# Nanobody substitutions against Paraferrimonas prephenate dehydrogenase

Target sequence: MATDTVLAQIRASLQTAYRQVHDADKTLEQLGQKGHANFGKIFKADQGFTAESNRFMPYLEEVVSDYDKLAASEQLDPEQLKPLVSKLGLLLNTLAQFKQQLSGAQKSQS

Starting nanobody, numbered sequentially: QVQLVETGGGLVQPGGSLRLSCTASGFTSSIAMSTWYRQAPGKQRELVAVIFPGIGFTNYTDSVRGRFTISRDNTKNMVYLQMNSLKPEDTAVYYCNVGSSDSWGQGTQVTVSS

Co-folded model of the target and the binder:
């Protein structure tokens, strides 16, 4: 797979993830305001992220920072690519699970 | 520790324009994301605009889309917000942020009134 194609696919995924992250964090803020339990860190220390937050946006910013470093290289460095793809996949999967849980909760309050 | 200084606010008439500037310093790693927020009296701070320059991405809250433009000069660590067609509901203190910093500057007041 050509370097430009891989970078374009990652870039598109990051752009799509922004909207999901923004919406998820807005929901997390609203849930915290209702006095529900304190939200812990979204990801555990052993899941590859160096960010530690109860919101999604710091994790997205970390993956975009990884992308910026990868894109500055003339070739795809596997040592940069592997953790980036792993963190991006984990972020997207967790956002999808979070959105699915919200749809169930919203439906039950109709 | 990240230090943020916002400038460029002021009093303008409806339909006017302002350009806000933000100087950021004190960070130890590259910054992939820059944001502008605003806080109107009696409201919570809300996101206005975001930029990820490395992936060519910007986004805006709906109420400012088409009127405001975020930009960033990475060589100077400057973030800008060009605000056109200002409305009274744009009145707020505007804050910039870089990355996911918990540090905030004093902000810059924008007041849109006749």
């Amino acid at each position: 797979m050509a370097t430009d194609t891989v970078l374009a696919q990652i870039r598109a995924s990051l752009q799509t993830a922004y909207r999901q992250v923004h919406d998820a964090d807005k929901t997390l803020e609203q849930l915290g305001q209702k006095g529900h339990a304190n939200f812990g860190k979204i990801f555990k220390a052993d899941q590859g992220f160096t960010a530690e937050s109860n919101r999604f946006m710091p994790y997205l910013e970390e993956v975009v920072s990884d992308y910026d470093k990868l894109a500055a290289s003339e070739q795809l460095d596997p040592e940069q690519l592997k953790p980036l793809v792993s963190k991006l996949g984990l972020l997207l999967n967790t956002l999808a699970q979070f959105k699915q849980q919200l749809s169930g909760a919203q439906k039950s309050q109709s | 520790q990240v230090q943020l200084v916002e400038t460029g606010g002021g009093l303008v008439q409806p339909g006017g324009s302002l350009r806000l500037s933000c100087t950021a310093s004190g960070f130890t790693s590259s910054i992939a994301m820059s944001t502008w927020y605003r806080q109107a009296p009696g409201k919570q701070r809300e996101l206005v605009a975001v930029i990820f320059p490395g992936i060519g991405f910007t986004n805006y809250t709906d109420s400012v889309r088409g009127r405001f433009t975020i930009s960033r000069d990475n060589t100077k660590n400057m973030v800008y917000l060009q605000m056109n067609s200002l409305k009274p509901e744009d009145t707020a203190v505007y804050y910039c942020n870089v990355g996911s910093s918990d540090s905030w500057g004093q902000g810059t007041q924008v007041t849109v009134s006749s």

All structures and binding effects here are predictions from modelled interfaces, not measurements.

## Ser30Arg + Gly99Asn

What does enlarging these CDR1 and CDR3 residues do?

It gives a better predicted binder, which becomes the parent for the next trial. Arg30 rests against the target's Ser65 and Asn99 against its Glu61, both only grazed before, while the binder's Ser100 leaves target Pro58. Either substitution could explain the gain.

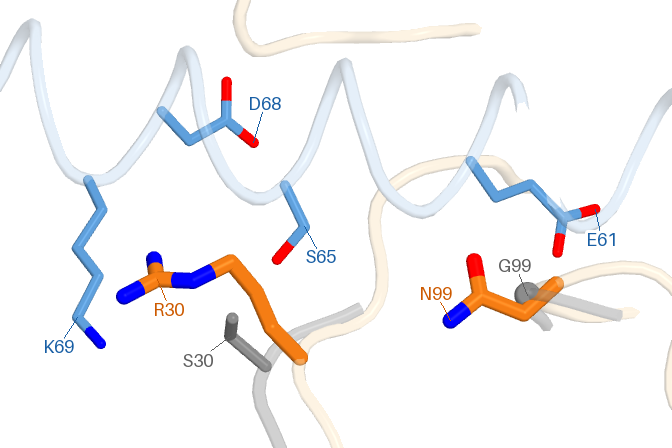
Ser30Arg + Gly99Asn near target Glu61, Ser65, Asp68 and Lys69, with old side chains gray, new ones orange and target residues blue. Throughout, dashed lines are the polar contacts of just the one model drawn; some don't hold up in repeat predictions, and the text doesn't count them.

## Gly54Leu + Asn59Tyr

How do two bulkier CDR2 residues fare?

The variant is far less likely to bind, by the model, and the parent stays. Gly54 skims the target's Tyr67 and Asp68, and Asn59 lies against its Tyr18. Crowding is possible at either site, but the variant cannot be placed reliably.

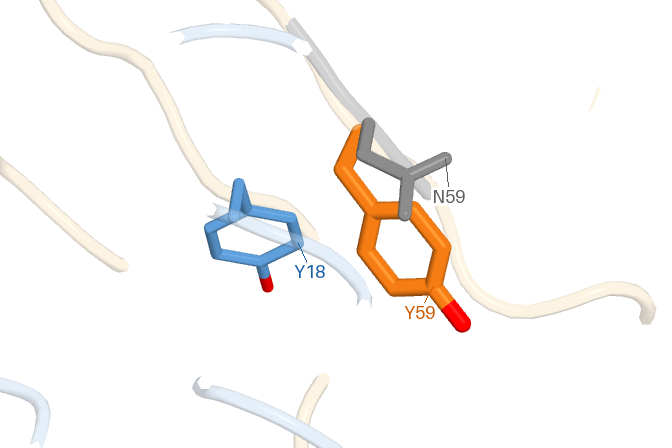
Asn59Tyr near target Tyr18, overlaid on the parent's pose.

## Ala32Tyr + Ser100Tyr

What happens with tyrosines in CDR1 and CDR3?

They are predicted to destabilize the complex severely and are dropped. In the parent, Ala32 nestles against target Glu61 and Val64, and Ser100 hydrogen-bonds to Glu61. Large rings may not fit, though no dependable pose emerges to show this.

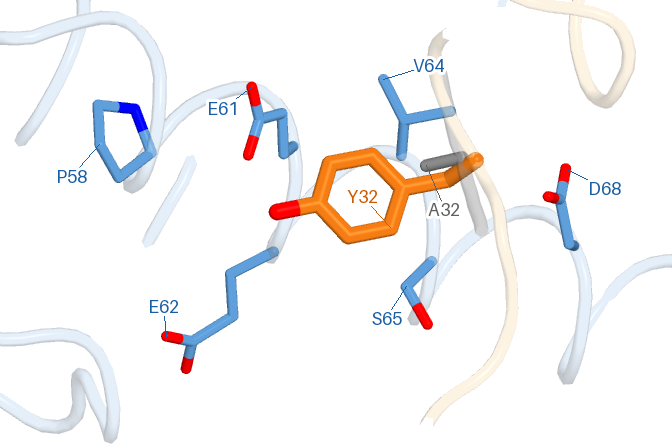
Ala32Tyr near target Glu61, Val64 and Ser65, overlaid on the parent's pose.

## Gly54Thr

What does threonine alone do in CDR2?

It makes a much poorer predicted binder, with no settled position, and is discarded. Beside target Tyr67 and Asp68, threonine's branch next to the backbone may clash or restrict a loop shape that glycine allows.

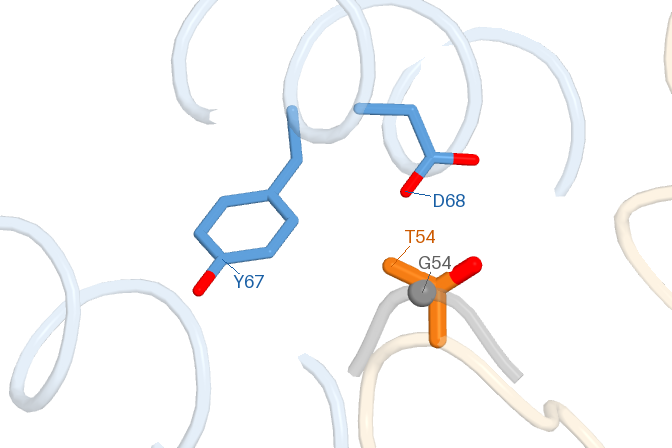
Gly54Thr near target Tyr67 and Asp68.

## Gly54Tyr + Asn59Arg

How do a ring and a positive charge in CDR2 compare with the parent?

By the model, binding is far less likely, so neither is kept. The parent's light touch on target Tyr67 and Asp68 and its contact with Tyr18 give way to an uncertain placement, leaving the cause unclear.

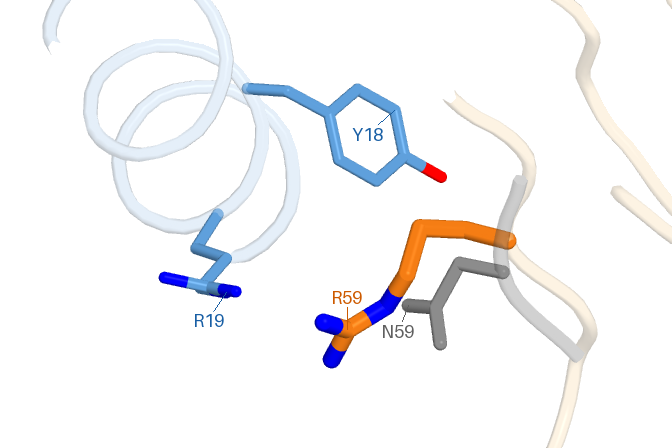
Asn59Arg near target Tyr18 and Arg19.

## Arg30Leu + Asn59Phe

What follows when two polar residues turn hydrophobic?

The result is a far poorer predicted binder, and the parent stands. Arg30 meets target Ser65, and Asn59 meets target Tyr18. Polar groups may suit these hydroxyl-bearing partners better, but without a trustworthy pose neither substitution can be singled out.

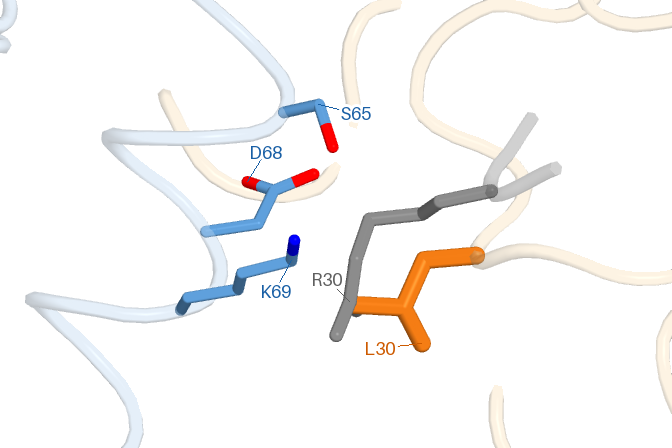
Arg30Leu near target Ser65, Asp68 and Lys69.

## Met33Lys

What does a positive charge do at this CDR1 position?

It is predicted to stabilize the complex greatly, making this the new parent. Like methionine, lysine lies along the target's Met57 and Glu61, but it adds a salt bridge to Glu61. Gaining a charge pair while retaining those contacts probably explains the improvement.

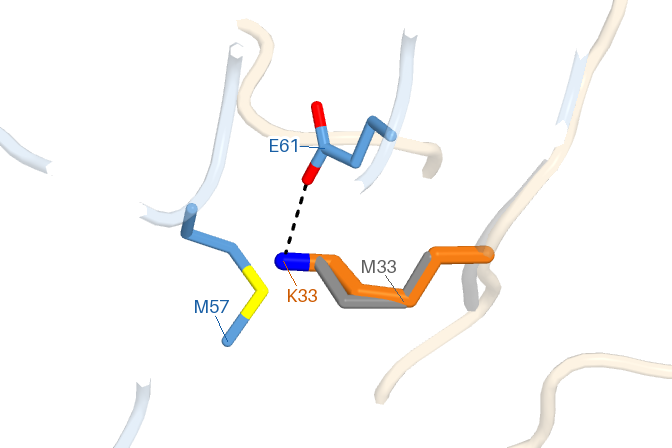
Met33Lys near target Met57 and Glu61.

## Gly54Lys

How does lysine fare in CDR2?

Predicted binding is essentially unchanged, so Gly54 stays. Lys54 reaches target Asp68, which glycine only brushed, and forms a salt bridge with it, as does the binder's Arg30. The cost of shedding water and immobilizing flexible side chains may offset these bridges.

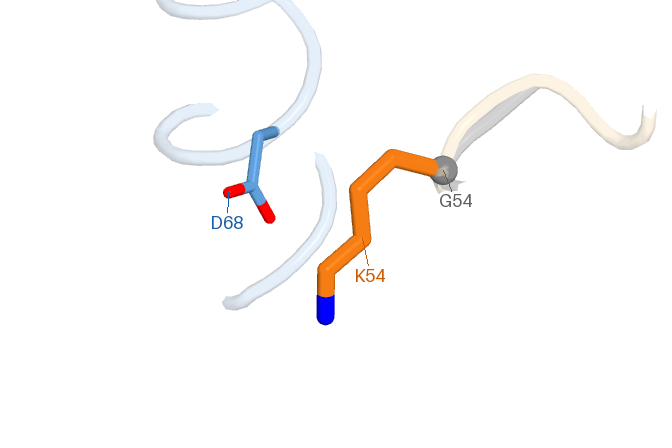
Gly54Lys near target Asp68.

## Asn59His

What does histidine change at this CDR2 site?

The variant is about as likely to bind, by the model, and is not adopted. Histidine leans on the target's Tyr18 as asparagine does, so a small polar ring seems tolerated without adding anything.

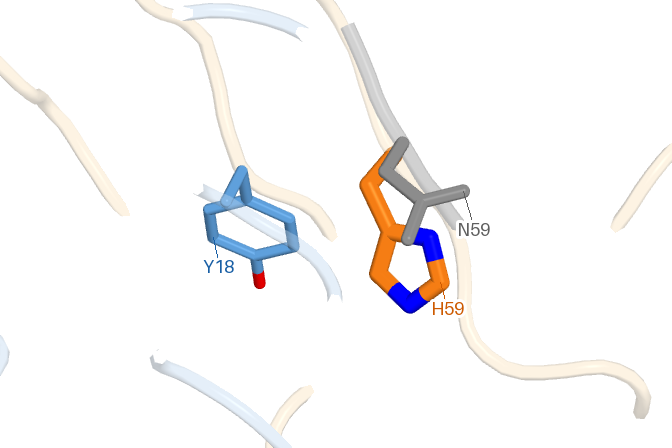
Asn59His near target Tyr18.

## Phe52Gly + Ser100Gln

What comes of removing a CDR2 ring while lengthening a CDR3 residue?

The pair is predicted to destabilize the complex strongly and is rejected, with no reliable pose. Phe52 spans target Tyr18 and Val64, a hydrophobic surface glycine cannot cover. Glutamine may also upset Ser100's hydrogen bonds to target Glu61.

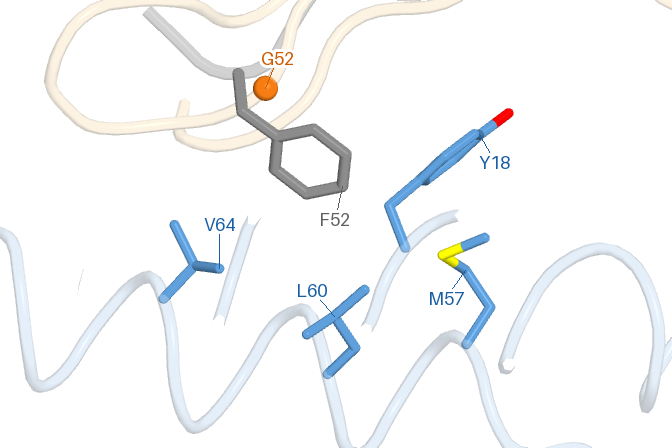
Phe52Gly near target Tyr18 and Val64, overlaid on the parent's pose.

## Gly54Ala + Gly56Arg

What happens when two CDR2 glycines gain side chains?

This is a better predicted binder and becomes the parent. Ala54 now sits against target Asp68, which also forms a salt bridge with the binder's Arg30. Gly56 only grazed target Gln15, whereas Arg56 lies against target Arg11 despite their like charges. Added contact or a stiffer loop may help, but the substitutions' contributions are not separated.

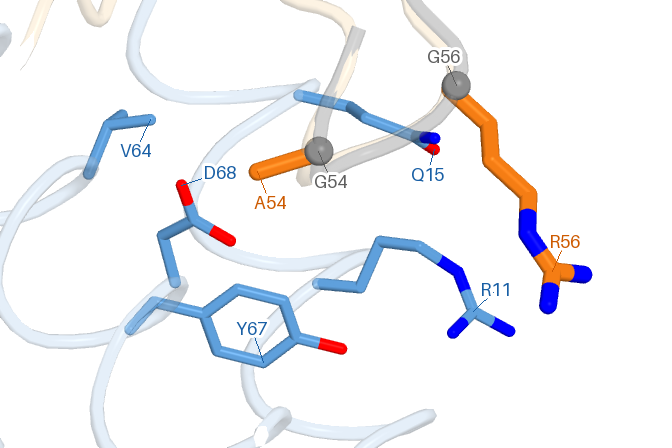
Gly54Ala + Gly56Arg near target Arg11, Gln15 and Asp68.

## Ala54Ile + Phe57Ala

What if bulk shifts from one CDR2 position to another?

Binding becomes far less likely, by the model, and the parent is retained. The pose is uncertain, but alanine would leave much of Phe57's contact with target Gln15 and Tyr18 unfilled. Isoleucine, branched like threonine, may also fit badly beside target Asp68.

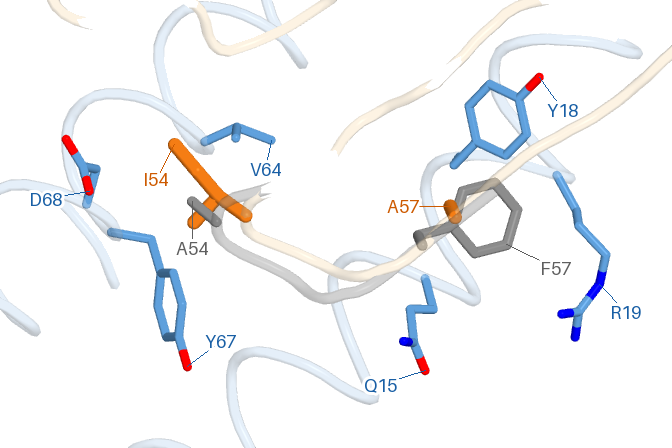
Ala54Ile + Phe57Ala near target Gln15, Tyr18 and Asp68.

## Arg56Tyr

What does an uncharged ring do at this CDR2 position?

It yields a comparable predicted binder, so Arg56 remains. Tyrosine keeps the contact with target Arg11 and removes the pairing of like charges, which suggests that charge matters little here.

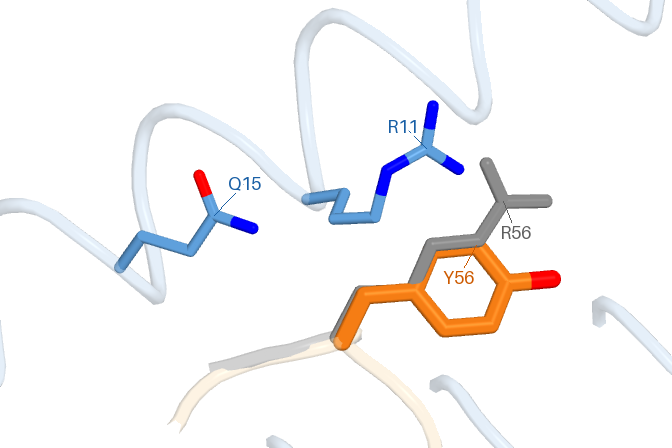
Arg56Tyr near target Arg11 and Gln15.

## Lys33Asp

What does reversing this CDR1 charge do?

It is predicted to destabilize the complex sharply, and Lys33 stays. No credible pose results. Aspartate cannot form lysine's salt bridge with target Glu61 and would probably repel that residue, while being shorter may cost it contact with target Met57.

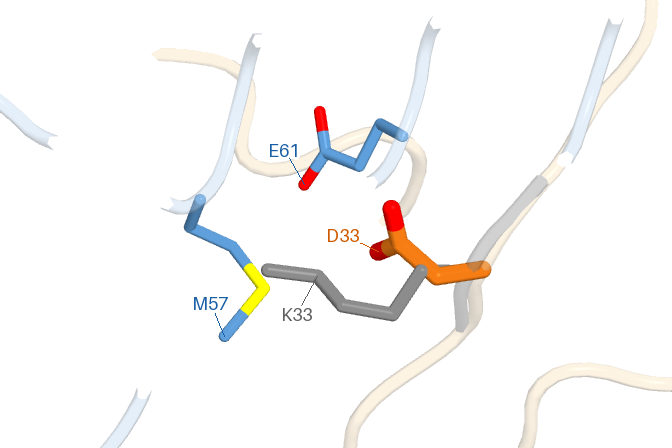
Lys33Asp near target Met57 and Glu61, overlaid on the parent's pose.

## Val50Ala + Asn99Gln

How do a smaller CDR2 residue and a longer CDR3 amide fare?

They make a poorer predicted binder and are set aside. Ala50 scarcely reaches target Tyr18, which valine covered, while Gln99 still meets target Glu61. The binder's Asn59 gains a hydrogen bond to Tyr18, but its Arg30 leaves target Ser65. The lost contacts plausibly outweigh the new bond.

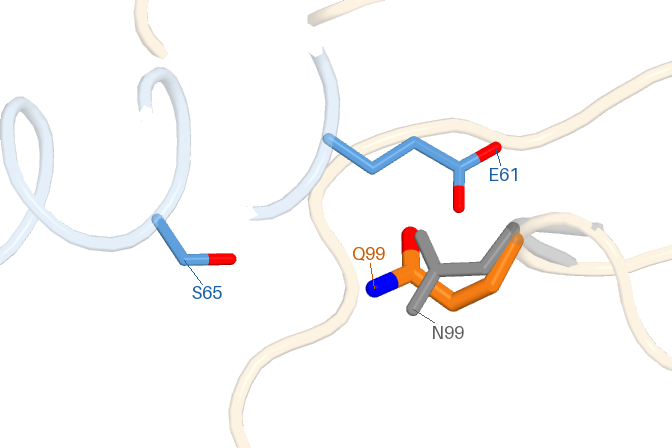
Asn99Gln near target Glu61 and Ser65.

## Arg30Asn

What does a short, neutral side chain do here in CDR1?

By the model, binding is about equally likely, and Arg30 is kept. Arginine touches target Ser65, Asp68 and Lys69, bridging to Asp68 but facing a like charge in Lys69. Asparagine instead touches and hydrogen-bonds to Ser65, apparently an even trade.

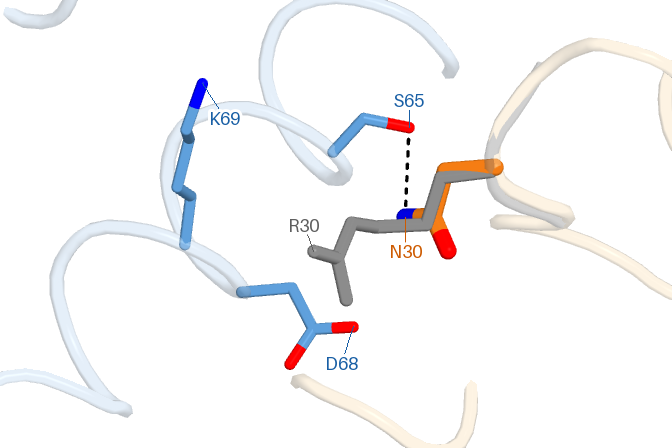
Arg30Asn near target Ser65, Asp68 and Lys69.

## Ile55Gln + Phe57Gln

What if two hydrophobic CDR2 residues become polar?

The variant is a far poorer predicted binder, cannot be positioned reliably, and is dropped. Ile55 fits among target Arg11, Leu14, Gln15, Val64 and Tyr67, with a backbone hydrogen bond to Gln15, while Phe57 covers Gln15 and Tyr18. Polar amides probably suit this largely nonpolar surface poorly.

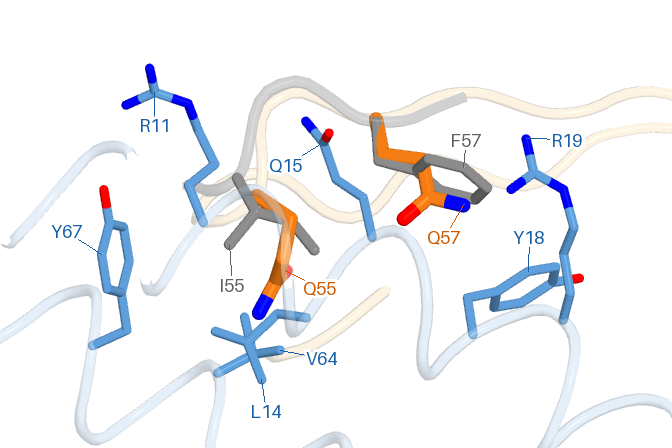
Ile55Gln + Phe57Gln near target Leu14, Gln15, Tyr18 and Val64, overlaid on the parent's pose.

## Asn99Arg + Ser100Gly

What comes of adding a charge and removing a hydroxyl in CDR3?

The change is predicted to destabilize the complex greatly, so the parent stays. Arg99 adds a salt bridge to asparagine's contact with target Glu61, but Gly100 loses serine's hydrogen bonds to that residue. The binder's Arg30 also leaves target Ser65, Asp68 and Lys69. These losses seem to outweigh the bridge.

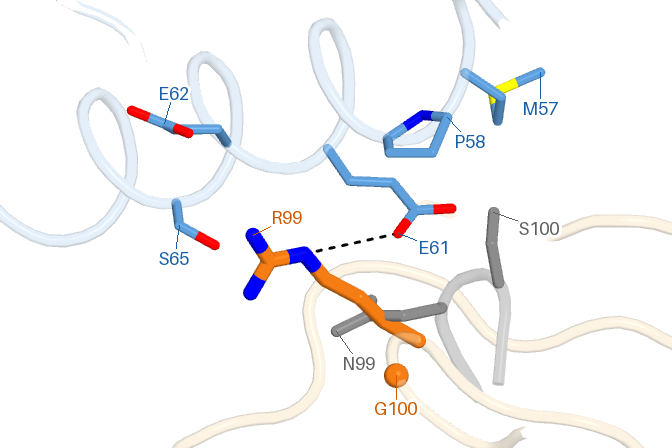
Asn99Arg + Ser100Gly near target Pro58, Glu61 and Ser65.

## The overall design

The best design carries Ser30Arg + Met33Lys + Gly54Ala + Gly56Arg + Gly99Asn. It is a far better predicted binder than the start, with a confidently modelled interface.

Final sequence: QVQLVETGGGLVQPGGSLRLSCTASGFTSRIAKSTWYRQAPGKQRELVAVIFPAIRFTNYTDSVRGRFTISRDNTKNMVYLQMNSLKPEDTAVYYCNVNSSDSWGQGTQVTVSS

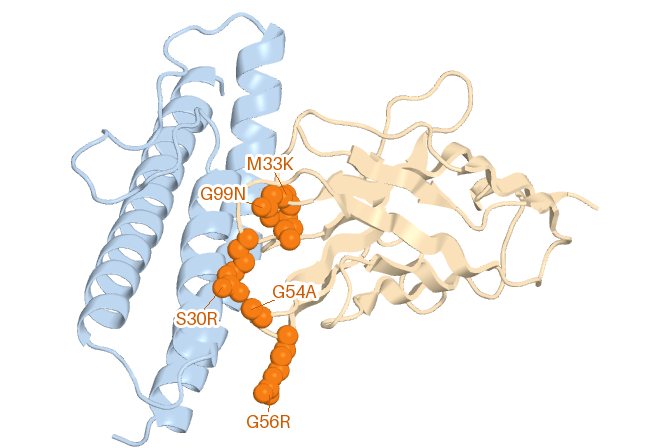
The final complex, with the target pale blue, the binder pale orange and side chains that differ from the start as orange spheres.

## What does this target want from a binder?

The predictions favor surrounding the target's Glu61 with a long, positive side chain at binder position 33 and small polar ones at 99 and 100. Lys33 is the clearest individual gain, and aspartate there is strongly disfavored.

They also favor keeping the binder's hydrophobic Val50, Phe52, Ile55 and Phe57 against the helical surface around target Leu14, Tyr18, Val64 and Tyr67, with a small residue at binder position 32. This evidence comes from paired substitutions, so each residue's share is uncertain.

Elsewhere the binder has latitude: arginine or asparagine at 30, arginine or tyrosine at 56, and asparagine or histidine at 59. Position 54 accepts glycine, alanine or lysine, but threonine is best avoided, and larger hydrophobic residues there appear only in poorer predicted binders. An extra salt bridge does not guarantee a predicted gain, especially when existing contacts are lost.